We started from an 82-residue minibinder that lay against its target, a helix-turn-helix domain protein, mainly along its second helix, with help from the first helix and a loop.

The starting design: SEEELEKAEKLFLELLKDAKSDKEKEKIIYAYFQYDYAASGEGKGDLEAVKLFYKLVAEHKGMSEEELKNLFGDFAEYVLNQ

The target: MERKTQCDYILDYIMEFGSITTFEAFTEIGCTRLASRICDLKKRGYSFLKQFETRKNRYGQPVSYIRYTLIDKAGENI

This is the structural model for those sequences.
Amino acid sequence: MERKTQCDYILDYIMEFGSITTFEAFTEIGCTRLASRICDLKKRGYSFLKQFETRKNRYGQPVSYIRYTLIDKAGENI
Amino acid sequence: SEEELEKAEKLFLELLKDAKSDKEKEKIIYAYFQYDYAASGEGKGDLEAVKLFYKLVAEHKGMSEEELKNLFGDFAEYVLNQ
Repeated sequence: MERKTQCDYILDYIMEFGSITTFEAFTEIGCTRLASRICDLKKRGYSFLKQFETRKNRYGQPVSYIRYTLIDKAGENI
Repeated sequence: SEEELEKAEKLFLELLKDAKSDKEKEKIIYAYFQYDYAASGEGKGDLEAVKLFYKLVAEHKGMSEEELKNLFGDFAEYVLNQ
């Protein structure tokens, strides 16, 4: 039985697009607990810039979400 | 705890399933994401949205504040007392 993890999907998404938001993780991957998966990825050695962003939804209402941007880990390719 | 976060996820999905409009769905989604961000220890998030998540759960399940505290732990008590 092939295993797949949300961490794997999230990492693939970030590698392709450079970042992931809470909403994108939900809509594109079905991840409901992005913060926990980011914590798991940090344990694997990844580092993220974390930003609160406010955007308007399709109804013109302001919503805030978290964007995680992958940053280079210090010490890689010393 | 992981158990609390899993229960919250199930309750979120129930709230979303019962929502009658896209506007209500957006509200539930935003409230849950802020709860999950805060409860996971990432940061404080939008505390008004976290309070909204607890309120939506309580209304959906008919829970008292004491029942919410038992389900969601000390963090719920802190947030609800703000």

Every structure and binding outcome here was computed, and none was measured.

In that starting model, the binder's F33 rested against target T22, F23 and F26, while Y30 and Q34 met a target strand around S64. Around them, binder E2, E26 and E42 formed salt bridges with target R33, R58 and K50, respectively.

The first mutant was E9L/F33L. In helix 1, E9 had hydrogen-bonded to target T32, and in helix 2, F33 had occupied that largely aromatic patch. The predicted outcome for binding was a steep decline. The model could not place the binder reliably. Losing either the hydrogen bond or the ring might have been responsible.

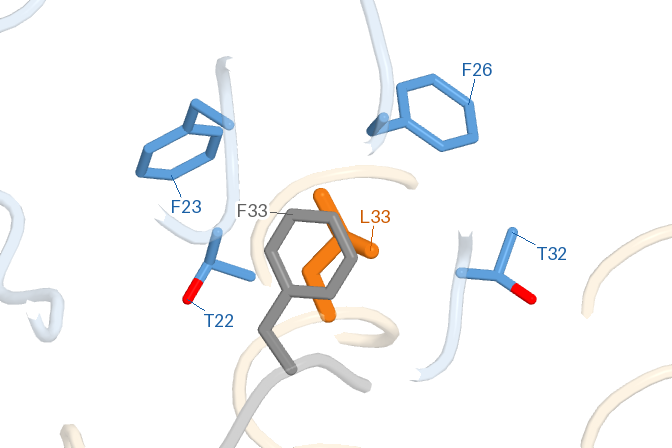
F33L beside target T22, F23, F26 and T32, with the old side chain gray, the new one orange and target residues blue. Here and below, any dashes link polar atoms that lie close in one sampled model; the description keeps to bonds found in a majority of the models.

Next came L5D/F33R, replacing a helix 1 leucine that leaned on target R33 along with the same phenylalanine. This pair was worth a look because it was predicted to impair binding. No dependable pose emerged. Both edits put charge where nonpolar side chains had made contact, a plausible cost at either site.

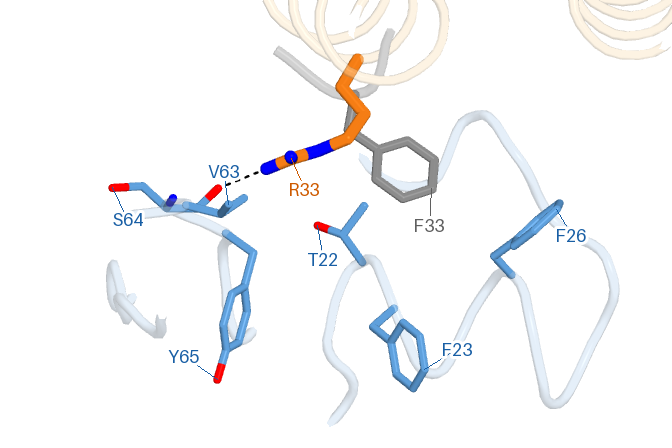
F33R with target T22, F23, F26 and the strand from V63 to Y65.

Y30W changed the helix 2 tyrosine that lay against target V63 and S64. The model expected binding to rise, making this the best design so far. W30 kept both contacts and added a hydrogen bond to S64. Elsewhere, binder F33 reached target T32, and binder D46 also bonded to S64. The indole probably suited this strand by offering a broad face together with a hydrogen-bond donor.

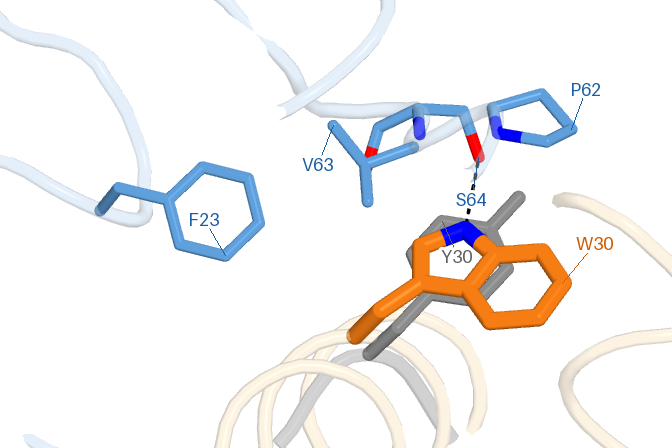
Y30W near target F23, P62, V63 and S64.

On that background, S1G altered the binder's first residue, which had no lasting contact with the target. With the glycine in place, predicted binding was stronger, and the edit was kept. G1 made no lasting contact either, so the interface did not explain the gain.

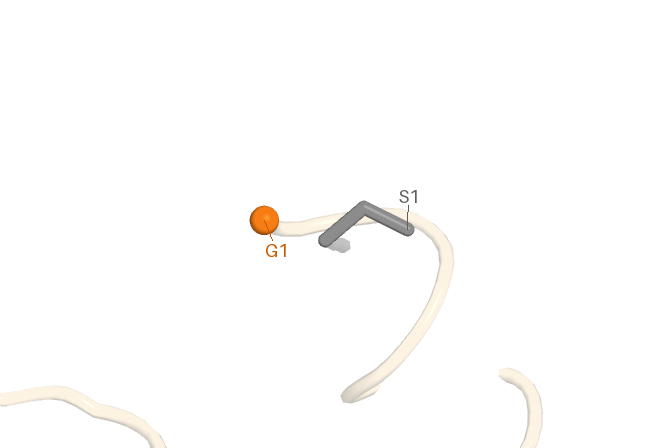
S1G, with no target residue near enough to be drawn.

D36S shortened a helix 2 aspartate that sat against target R33. The computed result was a large loss of binding, with no trustworthy placement of the binder. Serine may have lacked the charge or the reach to serve beside that arginine.

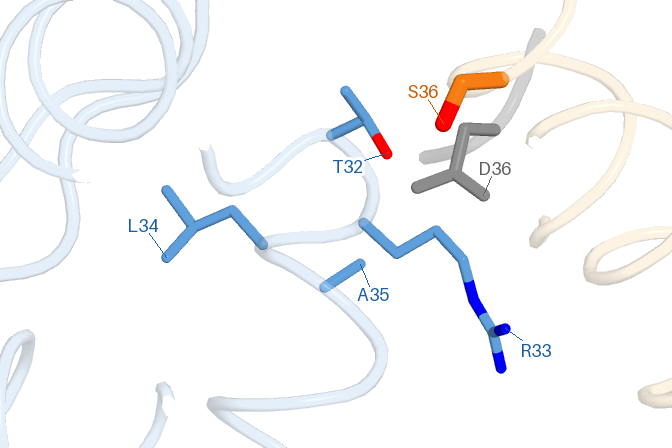
D36S beside target T32, R33, L34 and A35.

In E6D/E42R, the first glutamate had only grazed target R33 from helix 1. The second, in the loop after helix 2, had touched target A35, formed salt bridges with K42 and K50, and bonded to K50 through its backbone. The mutant deserved attention because it badly impaired modelled binding. Its pose was uncertain, but an arginine facing two lysines suggested charge repulsion, although E6D could have contributed.

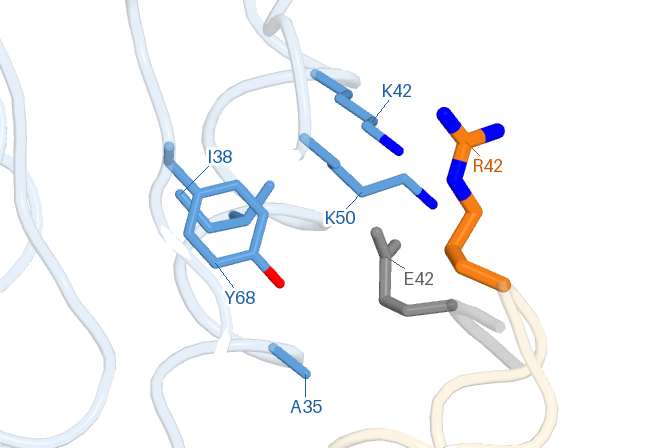
E42R laid onto the earlier design's pose, among target A35, I38, K42, K50 and Y68.

D36E/E42W lengthened the acid beside target R33 and put a tryptophan in place of the glutamate between those lysines. The model expected binding to fall sharply. Yet E36 hydrogen-bonded to target A35 and S36, and W42 spread across target A35, I38, C39, K42, K50 and Y68. The loop's salt bridges were gone, and the added contact perhaps could not repay them, though neither edit was tested alone.

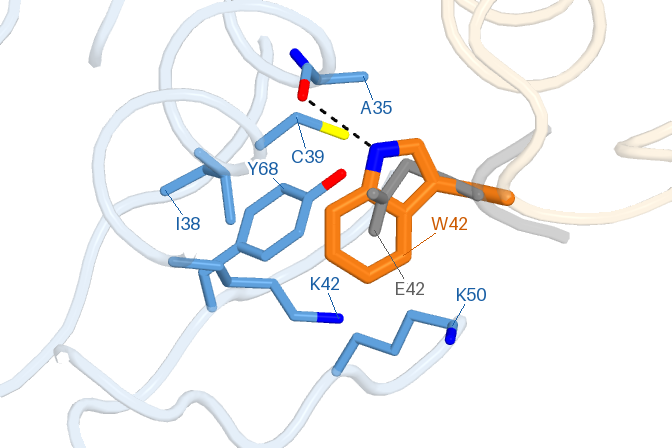
E42W among target A35, I38, C39, K42, K50 and Y68.

K27R/Y32F made two conservative edits in helix 2, where K27 had brushed target Q61 and Y32 had lain against target T32, hydrogen-bonding to its backbone. With both in place, predicted binding was stronger than for the best design so far, so they joined S1G and Y30W. R27 settled against Q61, and F32 touched target T32 and R33. Binder E9 also gained a salt bridge to target R33. The tyrosine's hydrogen bond appeared dispensable, and the gain could have come from arginine's reach, the ring's new packing, or both.

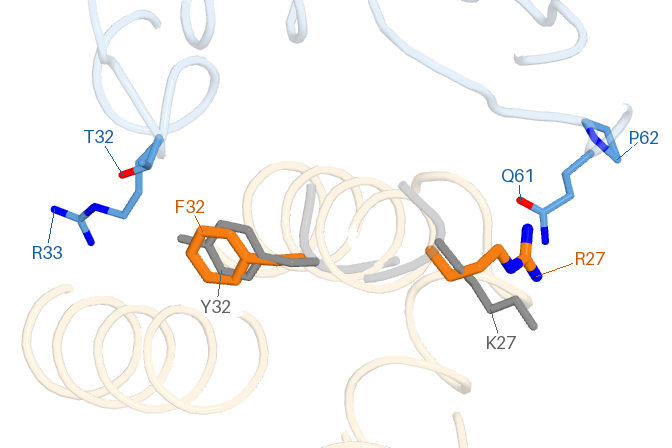
Y32F and K27R with target T32, R33, Q61 and P62.

From there, K23E/F33R reversed the charge of a helix 2 lysine lying along target Y59 and Q61, and again replaced the ring at target T22, F23, F26 and T32. The predicted outcome was a severe decline, and the complex had no reliable arrangement. Both mutants carrying F33R had lost ground, suggesting that arginine suited the aromatic patch poorly, but each had a companion edit.

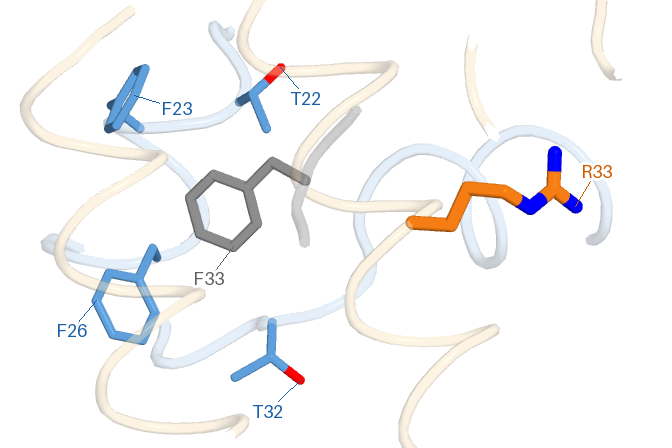
F33R laid onto the earlier design's pose, beside target T22, F23, F26 and T32.

E26Q/D46N turned two acids into amides. From helix 2, E26 had bonded to target N57, paired with R58 and touched Y59, while D46 in the loop had bonded to target S64. The pair was instructive because it weakened predicted binding with little change in shape. Q26 only skimmed N57 and Y59, N46 held no steady contact, and binder W30 lost its hold on S64. One or both negative charges probably helped seat the binder along these strands.

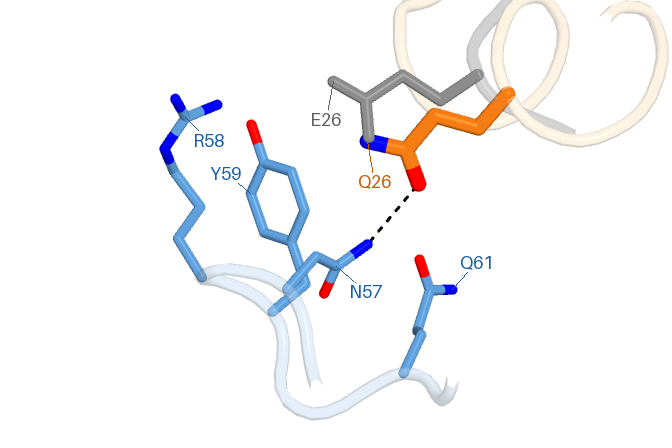
E26Q near target N57, R58, Y59 and Q61.

E2Y replaced the helix 1 glutamate that paired with target R33. Here the model expected binding to fall. Y2 found hydrogen bonds to target D40 and the backbone of target S36, but these apparently counted for less than the lost salt bridge.

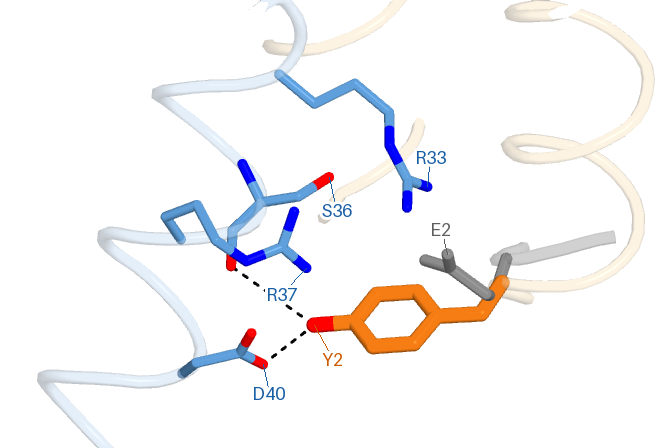
E2Y with target R33, S36, R37 and D40.

Then came D36Y/D46I. In the best design so far, D36 touched target R33 and hydrogen-bonded to the backbone of target A35 and S36 and to the S36 side chain, while D46 bonded to target S64. With these edits in place, computed binding was far weaker, and the binder's position was unresolved. Aspartate is well suited to accepting hydrogen bonds near the start of a helix, which might explain a poor fit for tyrosine. Isoleucine, for its part, had no polar group to offer S64.

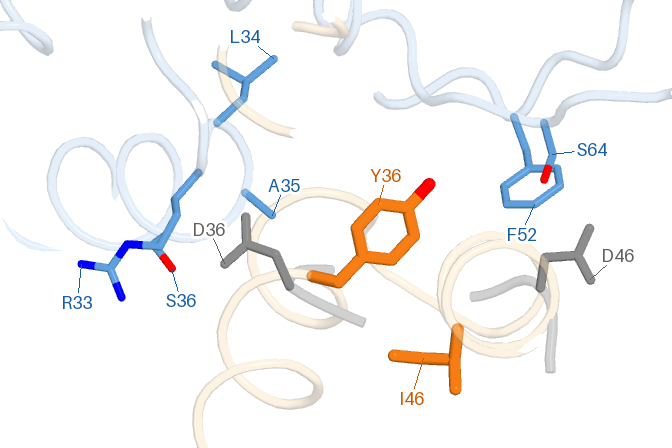
D36Y and D46I laid onto the earlier design's pose, with target R33, A35, S36, F52 and S64.

F33W, on its own, enlarged the ring that met target T22, F23, F26 and T32. The outcome was a large predicted drop in binding. W33 still touched the first three but lost T32. Farther off, binder S40, E42 and D46 lost contacts with target A35, C39 and S64, respectively. The extra bulk seemed to have shifted the binder, so the same side chain that helped at position 30 was costly here.

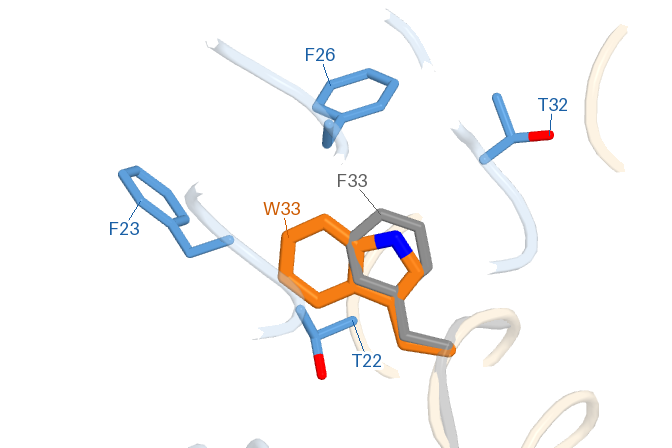
F33W against target T22, F23, F26 and T32.

F32L exchanged the neighbouring ring, which rested on target T32 and R33, for a branched side chain. It merited a look because it greatly impaired predicted binding. There was no credible pose to inspect. Since both tyrosine and phenylalanine had been accommodated, a flat aromatic face was probably what this position needed.

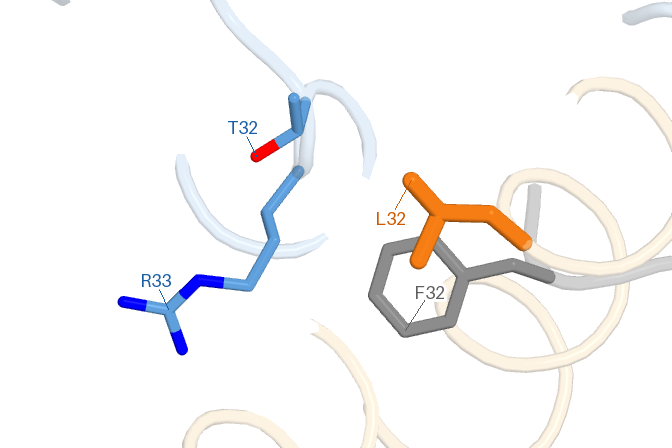
F32L beside target T32 and R33.

D22V/D46S removed a helix 2 aspartate that scarcely reached target Y59 and the loop aspartate bonded to target S64. The model expected binding to fall steeply and could not settle on a pose. Every mutant that replaced D46 had fared worse, hinting that its carboxylate mattered, although it was never changed alone.

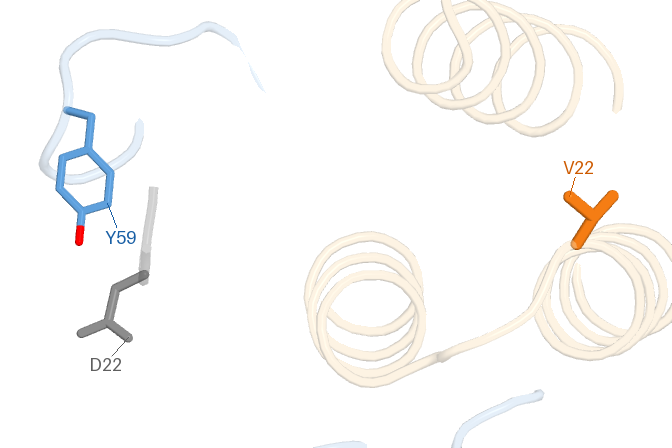
D22V laid onto the earlier design's pose, near target Y59.

I29L/Y54F changed a helix 2 isoleucine that touched target F23 and a helix 3 tyrosine with no persistent target contact. With the pair in place, predicted binding was stronger, and both were kept. L29 now lay against target F26, while F54 remained off the interface. Leucine's shape or its greater preference for helices may have helped, though an effect of Y54F within the binder was also possible.

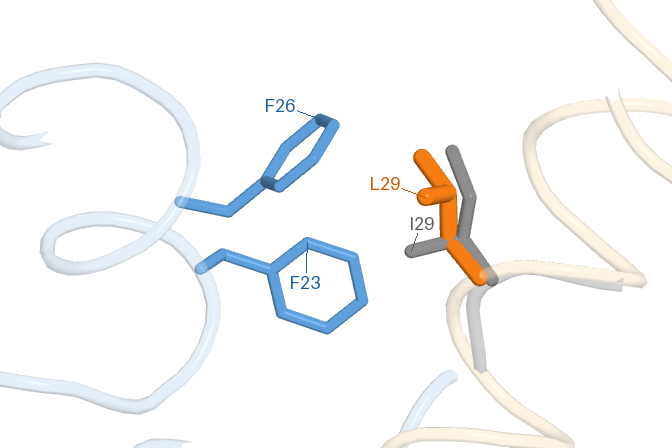
I29L with target F23 and F26.

That made S1G/K27R/I29L/Y30W/Y32F/Y54F the best design overall, with a confidently modelled interface and predicted binding far better than at the start.

Its sequence: GEEELEKAEKLFLELLKDAKSDKEKERILWAFFQYDYAASGEGKGDLEAVKLFFKLVAEHKGMSEEELKNLFGDFAEYVLNQ

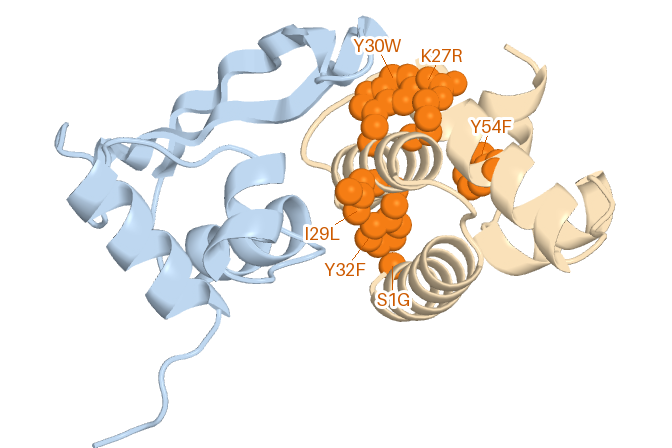
The whole final complex, with the target pale blue, the binder pale orange and side chains that differ from the start as orange spheres.

So what did this target want? The predictions favored a binder helix carrying aromatic side chains of particular sizes: phenylalanine at 33 against target T22, F23 and F26, tryptophan at 30 against target V63 and S64, and a ring at 32 against target T32 and R33. Arginine at 27 and leucine at 29 accompanied gains, though only within paired edits.

Around that core, they favored acids on the binder: E2 and D36 near target R33, E26 near target N57 to Y59, E42 between target K42 and K50, and D46 at target S64. Single edits supported the first two, and the rest depended on pairs. What they disfavored was shrinking, enlarging or charging binder position 33, removing the ring at 32, and giving up those acids, even for larger side chains that touched more of the target.